A binder at this site on the HigA family addiction module antidote protein from Desulfarculaceae faced a problem of mixed chemistry. Leucines on a helix offered a greasy surface to cover, but an aspartate sat among them, and a carboxylate taken out of water needs new hydrogen-bond partners. Nearby, a second helix presented a more polar face rich in amide side chains.

The target sequence was: MYQKETPHPMHPGHVLLDQYLLPQQETISRLARRMKVPQGMLQRVVNGESPLCRALAHKLAQHYDQPVDYWLRLQVRYDQ

The starting binder was this nanobody: EVQLVESGGGLVQPGGSLRLSCAASGRTDSIIYMGWFRQAPGKGRELVASIYIRIDEIYYPDSVEGRFTISRDNAKRMVYLQMNSLRAEDTAVYYCAAVVDVGRNASPYYWGQGTQVTVSS

The two are predicted to dock like this:
Amino acid sequence: MYQKETPHPMHPGHVLLDQYLLPQQETISRLARRMKVPQGMLQRVVNGESPLCRALAHKLAQHYDQPVDYWLRLQVRYDQ
Amino acid sequence: EVQLVESGGGLVQPGGSLRLSCAASGRTDSIIYMGWFRQAPGKGRELVASIYIRIDEIYYPDSVEGRFTISRDNAKRMVYLQMNSLRAEDTAVYYCAAVVDVGRNASPYYWGQGTQVTVSS
């Protein structure tokens, strides 16, 4: 049986995919349009290929009605 | 373009075990993510296990960590969820999900139709 468990924190883009996009069946294209951010930028973050910058963190917090530091803290943890 | 079929659900007593299977078919070579989600009546869908295939990383929420195990077999077309020490609150419909990388700016999601797991004395 192959299984790998990582002790490393999740990339914030993976948190977004796992806990928000997939459970709510929200596409990256639709979310990018609603938040007025470039789709390619959001796609790279969701794929774990780019960090979740402060500007995106503010838009996500507003969209999901969360404290802005929620997403910023996830990025800080991932960077450690 | 990807089809997912879950199986293995059923009725089990608290403390018991079940193994769920998810068979993927179609254009499966571009799958970059597979995961298990569950939805109890009146609640939203929530993550129970995920695999990020390109970086070979697996994640579990605290509610199932240590009890549930996600795995893939060598064929890369099957994903499993071993569920041990089951509790009544694990009762839900369990769904398999996949994310496919079809190129720039596109990562479509695919879902199975779900398999019922009921944990009851």
């Amino acid at each position: 049986m192959y299984q790998k468990e990582t002790p490393h924190p999740m990339h914030p883009g993976h948190v977004l995919l796992d806990q928000y996009l997939l459970p709510q069946q929200e596409t990256i294209s639709r979310l990018a349009r609603r938040m007025k951010v470039p789709q390619g930028m959001l796609q790279r973050v969701v794929n774990g290929e780019s960090p979740l910058c402060r500007a995106l963190a503010h838009k996500l917090a507003q969209h999901y009605d969360q404290p802005v530091d929620y997403w910023l803290r996830l990025q800080v943890r991932y960077d450690q | 373009e990807v089809q997912l079929v879950e199986s293995g659900g059923g009725l089990v007593q608290p403390g018991g075990s079940l193994r769920l299977s998810c068979a993927a078919s179609g254009r499966t070579d571009s799958i970059i993510y597979m995961g298990w989600f569950r939805q109890a009546p009146g609640k939203g869908r929530e993550l129970v296990a995920s695999i990020y295939i390109r970086i070979d990383e697996i994640y579990y929420p605290d509610s199932v960590e240590g009890r549930f195990t996600i795995s893939r077999d060598n064929a890369k077309r099957m994903v499993y969820l071993q569920m041990n020490s089951l509790r009544a609150e694990d009762t839900a419909v369990y769904y398999c999900a996949a994310v496919v990388d079809v190129g720039r700016n596109a990562s479509p999601y695919y879902w199975g139709q779900g398999t019922q797991v009921t944990v009851s004395s």

Nothing was measured in a lab: every structure was predicted, and every effect was judged from the computed interface. Residues are numbered sequentially along each chain, not by an antibody scheme.

In the starting model, the binder's Y33 in CDR1 and S50 and Y52 in CDR2 hydrogen-bonded to target D18. Its CDR3 residues V99 and Y109 covered target L17 and L22, and framework residues F37 and W111 also met L22. This design was the initial running best, and each candidate was made from the running best of the moment.

The first candidate, D56E/Y59G/S107W, was predicted to diminish binding greatly. In CDR3, the tryptophan exchanged serine's hydrogen bond to target Q43 for packing against Q43, V46 and N47. In CDR2, positions 56 and 59 let go of target Y2 and M10. The binder shifted and its Y33 lost the bond to target D18, suggesting that new packing did not repay the disruption elsewhere.

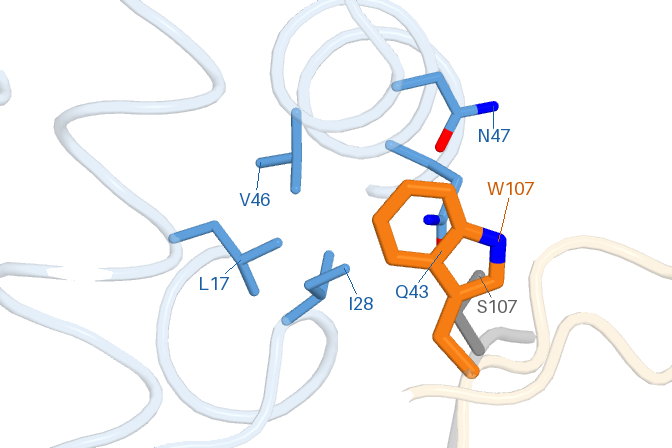
S107W is shown near target Q43, V46 and N47, with the old side chain in gray, the new one in orange and target residues in blue. In every panel, a dashed line is a polar contact in that particular model; the discussion ignores those that don't recur across predictions.

Y33F/I55T/E57I came out far behind in the prediction. Phenylalanine lacked the hydroxyl with which binder Y33 had bonded to target D18, whereas I55 and E57 in CDR2 had only grazed the target. The hydroxyl was therefore a plausible suspect, but the complex could not be modelled reliably enough to check.

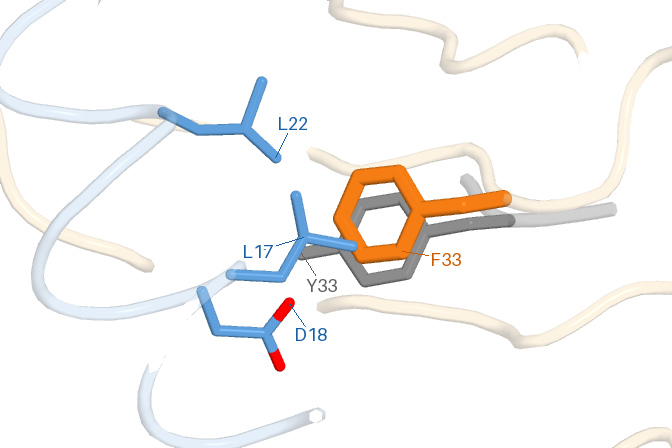
Y33F is shown with target L17, D18 and L22.

Next, Y59D/N105L/Y109H underperformed badly in silico. Binder Y109 had lain against target L17, L21, L22 and T27 and bonded to the backbone of E26; the smaller, more polar histidine kept only L22. Aspartate at 59 still met target M10 but brought a negative charge close to D18. In CDR3, leucine at 105 preserved a backbone bond to target Q39, leaving lost packing and repulsion as the likelier causes.

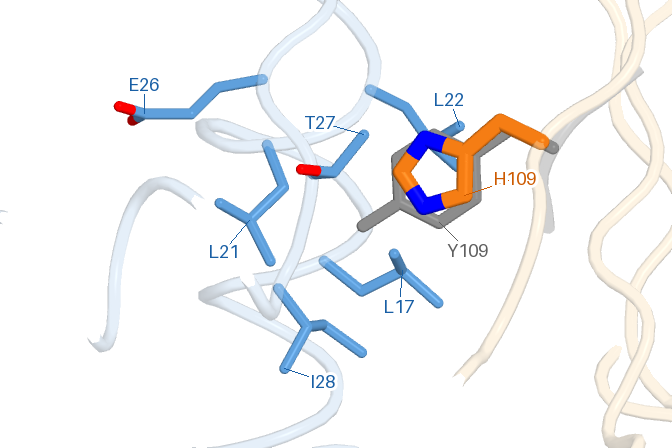
Y109H is shown among target L17, L21, L22, E26 and T27.

With D56G/Y59L/A106V, predicted binding diminished sharply. The CDR2 mutations replaced side chains that had rested on target Y2 and M10, while valine added branching at a CDR3 position that had just brushed target Q43. No dependable arrangement of the two proteins emerged, so the cause remained open.

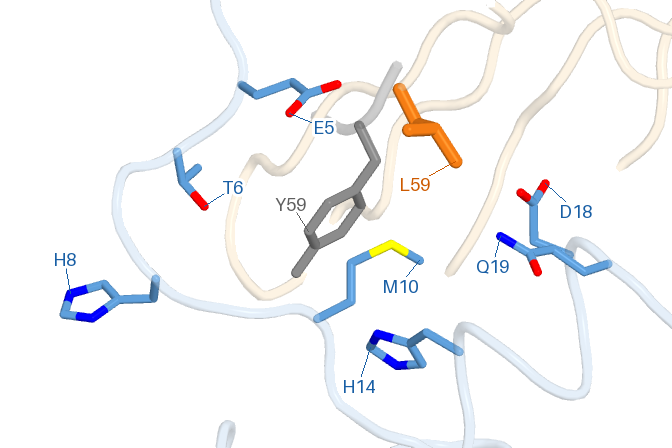
Y59L is shown with target T6, M10, H14 and D18.

M34N/A106D/Y109F outperformed the starting design in silico and became the running best. Phenylalanine at 109 kept target L17, L21 and L22 while giving up T27 and the bond to E26, which suggested that the hydrophobic ring mattered more than the hydroxyl. Binder D106 only skimmed target Q39, and position 34 in CDR1 had no lasting target contact before or after. Elsewhere, binder Y52 gained packing on target L17 and binder R45 left target P23. No single mutation could be credited.

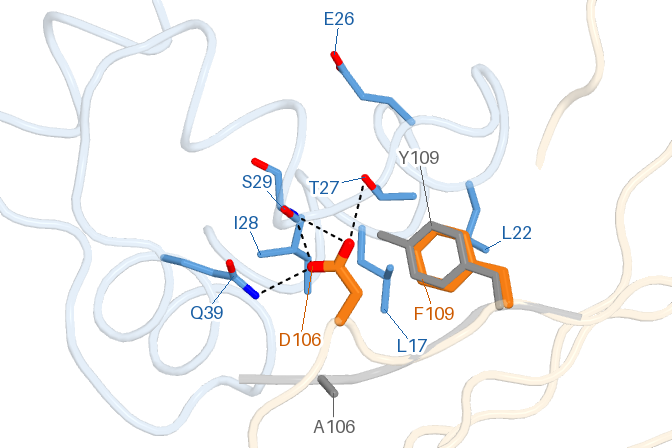
Y109F and A106D are shown with target L17, L22, E26, T27 and Q39.

Built on that design, Y33K/N105T/D106K fell far behind in the prediction. Lysine removed the ring that had covered target L17, D18 and L22, and although it could in principle pair with D18, the model found no convincing placement for the binder. Positions 105 and 106 had made only glancing contacts near target Q39, though the charge reversal at 106 may also have mattered.

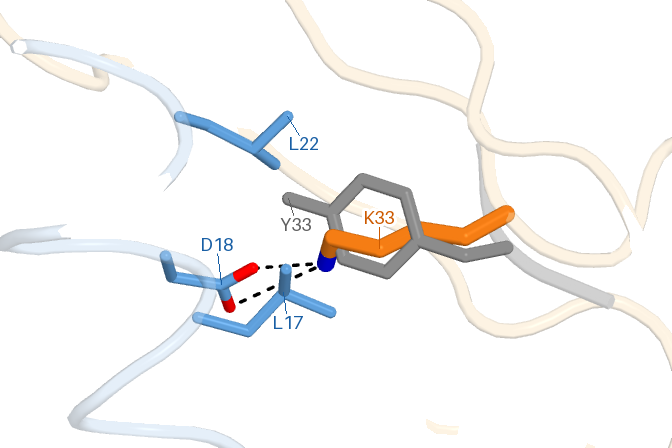
Y33K is shown beside target L17, D18 and L22.

The candidate S50K/F109L was predicted to diminish binding severely. A long lysine replaced the small serine bonded to target D18, and leucine replaced the ring covering target L17, L21 and L22. Crowding at the first position and poorer coverage at the second were reasonable guesses, but the resulting structure was too uncertain to show either.

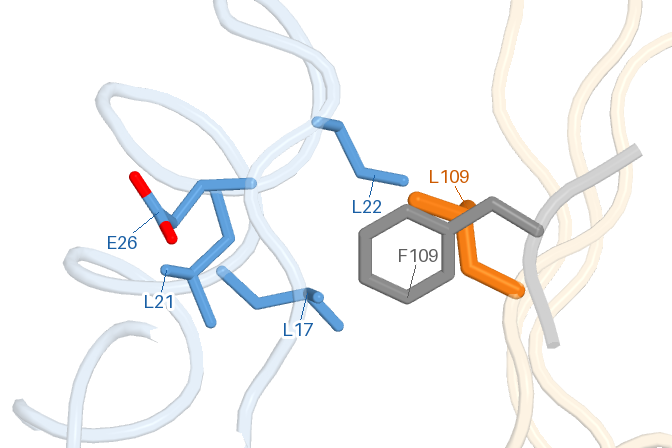
F109L is shown against target L17, L21, L22 and E26.

Y52F/Y59L underperformed the running best in silico. Without its hydroxyl, binder residue 52 lost hydrogen bonds to target D18 and the backbone of H14. The binder moved, and the ring now reached target H11, V46, N47 and G48 while keeping H14 and L17. Leucine at 59 held target M10 but lost T6. New contacts from binder I32 to target N47 and binder E57 to target H14 apparently did not make up the difference.

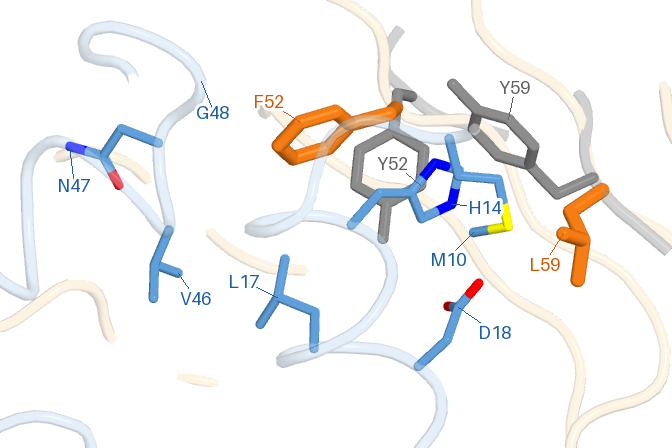
Y52F and Y59L are shown with target M10, H14, D18, V46 and N47.

In the prediction, Y33D/Y52W/Y59N came out behind by a wide margin. It removed both tyrosines that had bonded to target D18, along with the one resting on target T6 and M10. An aspartate at 33 would be expected to repel D18, and tryptophan at 52 would need more room, although no trustworthy model of the complex was available to confirm this.

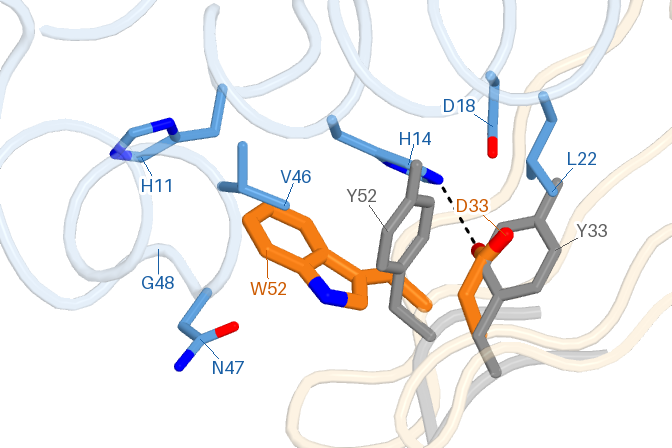
Y52W and Y33D are shown with target H14, D18, L22 and N47.

Y59T/G103R/S107Y underperformed heavily in silico. Threonine at 59 made only faint contact with target M10 and D18, where tyrosine had packed on T6 and M10. In CDR3, arginine at 103 found no stable partner, while tyrosine at 107 pressed against target I28 and Q43. As with the earlier tryptophan, a large ring at 107 came with a displaced binder, but both candidates had also lost Y59.

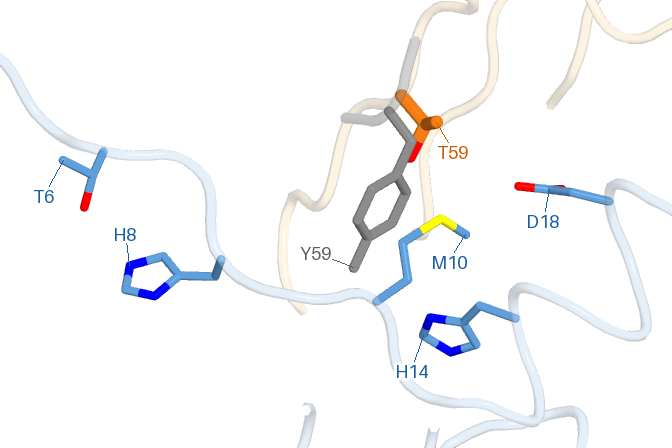
Y59T is shown near target T6, M10, H14 and D18.

The CDR3 pair N105D/P108V was predicted to boost binding and was carried forward. Where asparagine had only brushed target Q39 and Q43, aspartate at 105 made a backbone hydrogen bond to Q39 and packed against G40. Position 108 had no steady contact in either form, yet in CDR2, binder Y59 gained packing and a hydrogen bond with target H14. Replacing proline may have let the loop settle differently, but the two mutations were not tested apart.

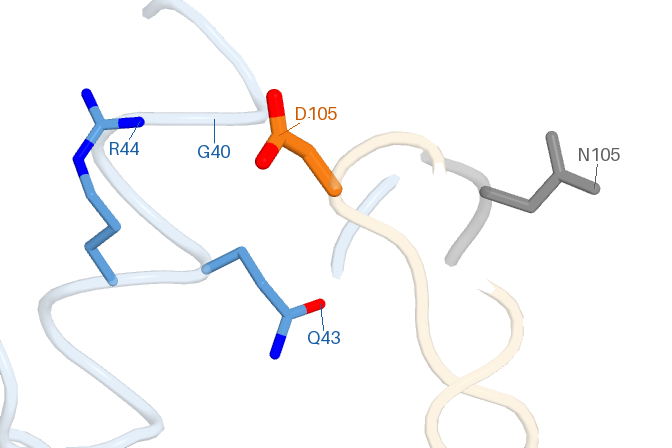
N105D is shown near target G40, Q43 and R44, with the old binder laid onto the new pose.

Against this new running best, Y33R/D106Y/F109L came out far behind in the prediction. It took away the aromatic rings at 33 and 109, both of which had covered target L17 and L22, as well as the hydroxyl bonded to D18. It also put a bulky residue at the lightly engaged position 106. The binder could not be placed with confidence, so poorer coverage of the leucines remained an inference.

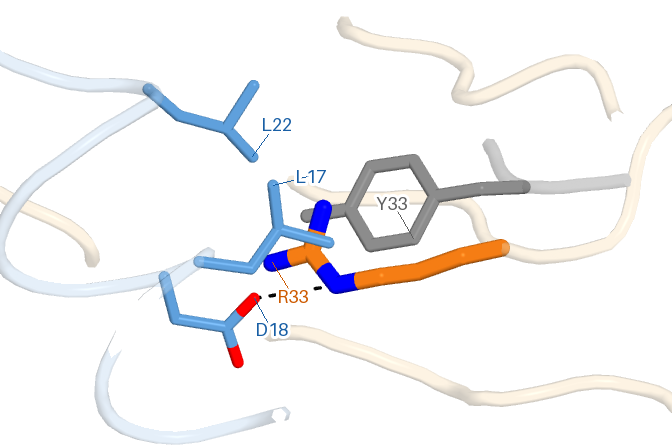
Y33R is shown facing target L17, D18 and L22.

Y33F/S107Y was predicted to diminish binding by a large amount. Phenylalanine at 33 still touched target D18 and L22 but lost the hydrogen bond to D18 and the packing on L17. Tyrosine at 107 looked well connected, meeting target I28 and V46 and bonding to Q43 and N47. However, binder Y52 lost packing on target L17 and D18, and binder Y59 lost its bond to target H14. Local gains seemed to be outweighed by a loosening around D18.

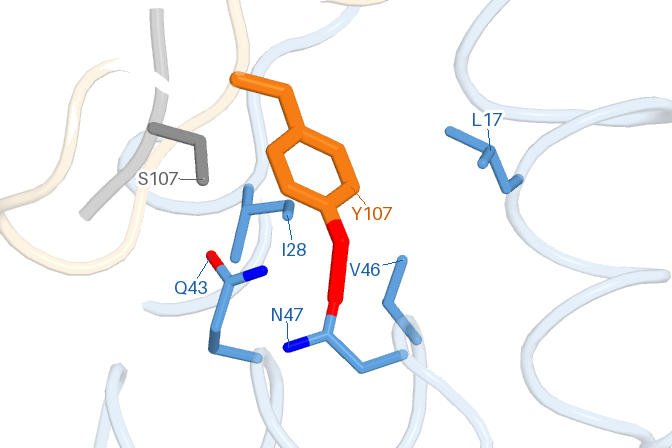
S107Y is shown with target I28, Q43, V46 and N47.

Y52H/I55V/R104P came out ahead in the prediction and became the running best. Histidine at 52 gave up tyrosine's bonds to target D18 and the H14 backbone; in a shifted binder, it lay against H14 and N47 and bonded to the backbone of V46. Valine at 55 settled on target H11 and G48, while proline at 104 in CDR3 touched the target only lightly. Binder Y59 released target H14, which binder Y33 and S50 now engaged; binder I32 gained target N47, and V99 lost target L22. Unlike phenylalanine, histidine could hydrogen-bond to this region, which may have helped, though its effect was not isolated.

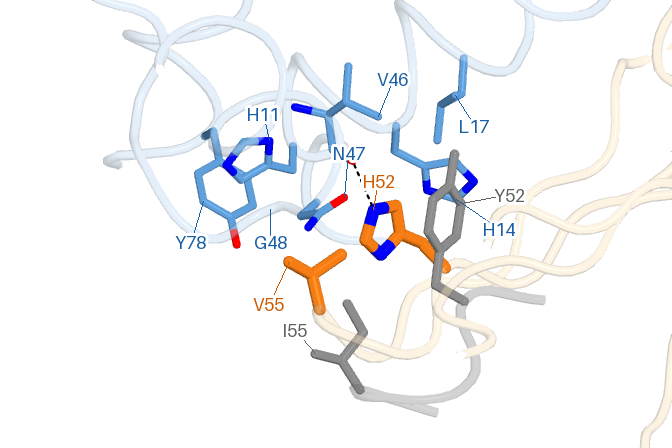
Y52H and I55V are shown with target H11, H14, V46, N47 and G48.

Made from that design, Y59A/D106K underperformed greatly in silico. Alanine still reached target M10, but lysine at 106 lost the backbone bond that aspartate had made to target Q43. The binder moved, and although its H52 gained a bond to target D18, its Y33 and S50 lost target H14 and its I32 lost target N47. Either the missing ring or the reversed charge could have unsettled the arrangement.

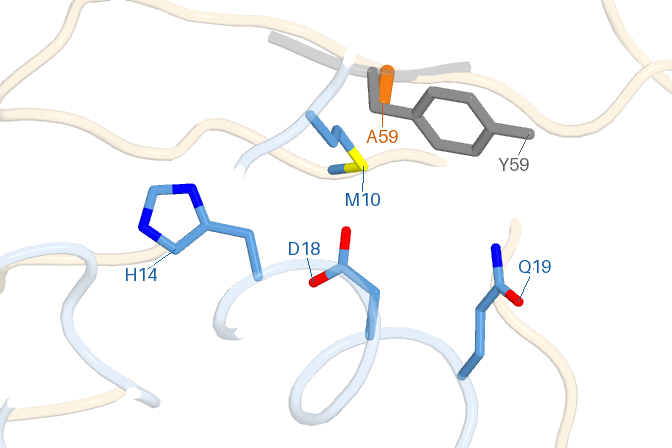
Y59A is shown near target M10, H14, D18 and Q19.

For S50T/R54I, the prediction was sharply diminished binding. Binder S50 had bonded to both target H14 and D18, while R54 in CDR2 had rested on target N47 and formed a salt bridge with E49. Threonine kept a hydroxyl but added a methyl group that may not have fitted, and isoleucine could form no salt bridge. The modelled complex was too doubtful to separate these explanations.

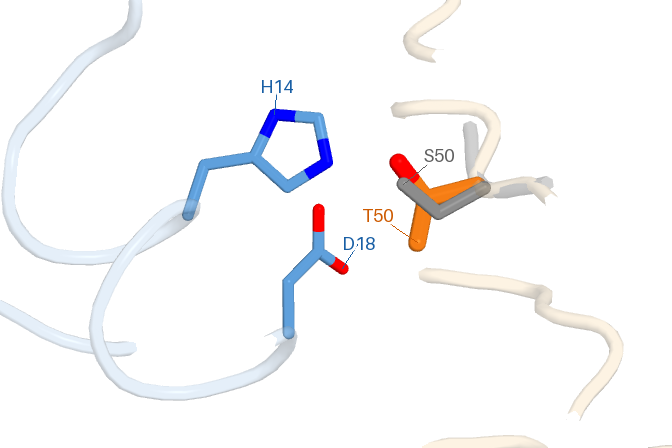
S50T is shown by target H14 and D18, with the variant laid onto the earlier design's pose.

H52Y/R54I/E57K came out behind the running best in the prediction. The binder shifted, its restored Y52 regained bonds to target D18 and the H14 backbone, its Y59 returned to H14, and its D105 paired with target R44. But isoleucine at 54 lost target N47 and E49, and lysine at 57 lost glutamate's packing on target M10 and H11 and its bonds to H14 and the H11 backbone. The wider CDR2 contact appeared to be worth more than what was recovered.

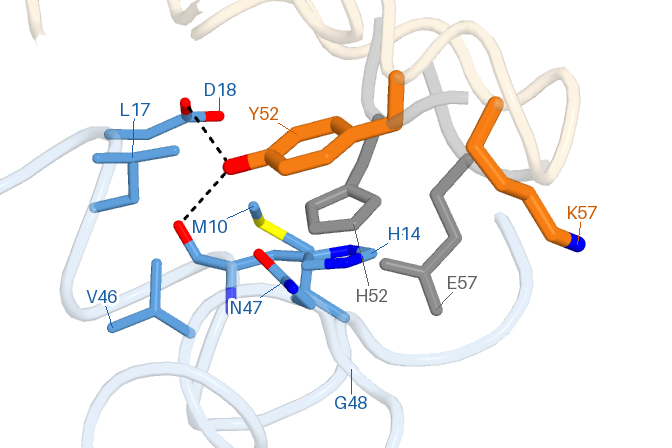
H52Y and E57K are shown with target M10, H14, D18, V46 and N47.

The best design overall was thus the one produced by Y52H/I55V/R104P. It carried M34N/Y52H/I55V/R104P/N105D/A106D/P108V/Y109F in all, and far outperformed the starting nanobody in silico.

Its sequence was: EVQLVESGGGLVQPGGSLRLSCAASGRTDSIIYNGWFRQAPGKGRELVASIHIRVDEIYYPDSVEGRFTISRDNAKRMVYLQMNSLRAEDTAVYYCAAVVDVGPDDSVFYWGQGTQVTVSS

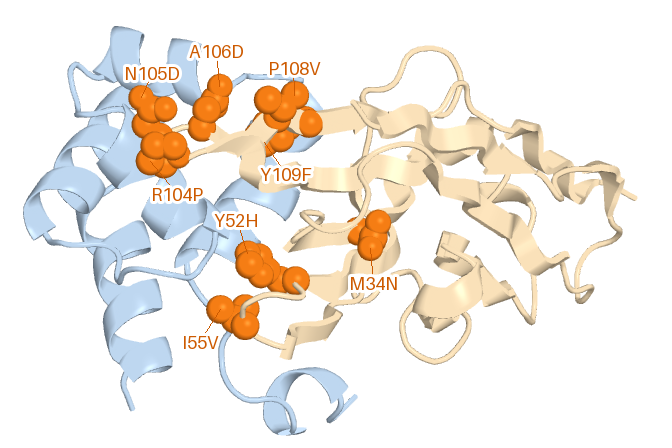
The whole final complex is shown with the target in pale blue, the binder in pale orange and the side chains that differ from the start as orange spheres.

The predictions favored a binder that covered the target's leucines while satisfying the aspartate among them. On the binder, that meant phenylalanine at 109 over target L17, L21 and L22, supported by binder F37, V99 and W111. It also meant tyrosine at 33, offering a ring for packing and a hydroxyl for target D18, and a small serine at 50 bonding to target H14 and D18.

Around that core, the favored CDR2 had H52 and V55 against the target stretch from V46 to G48, R54 paired with target E49, E57 bonded to target H11 and H14, and Y59 on target M10. The favored CDR3 had aspartates at 105 and 106, whose backbones bonded to target Q39 and Q43, and a small serine at 107 bonding to target Q43 and N47.

The predictions went against candidates that replaced binder Y33 or Y59, enlarged S50, put a large ring at 107, placed leucine or histidine at 109, put lysine at 106, or gave up R54 or E57. Because mutations always came in groups, these were patterns across candidates rather than proven effects of single residues.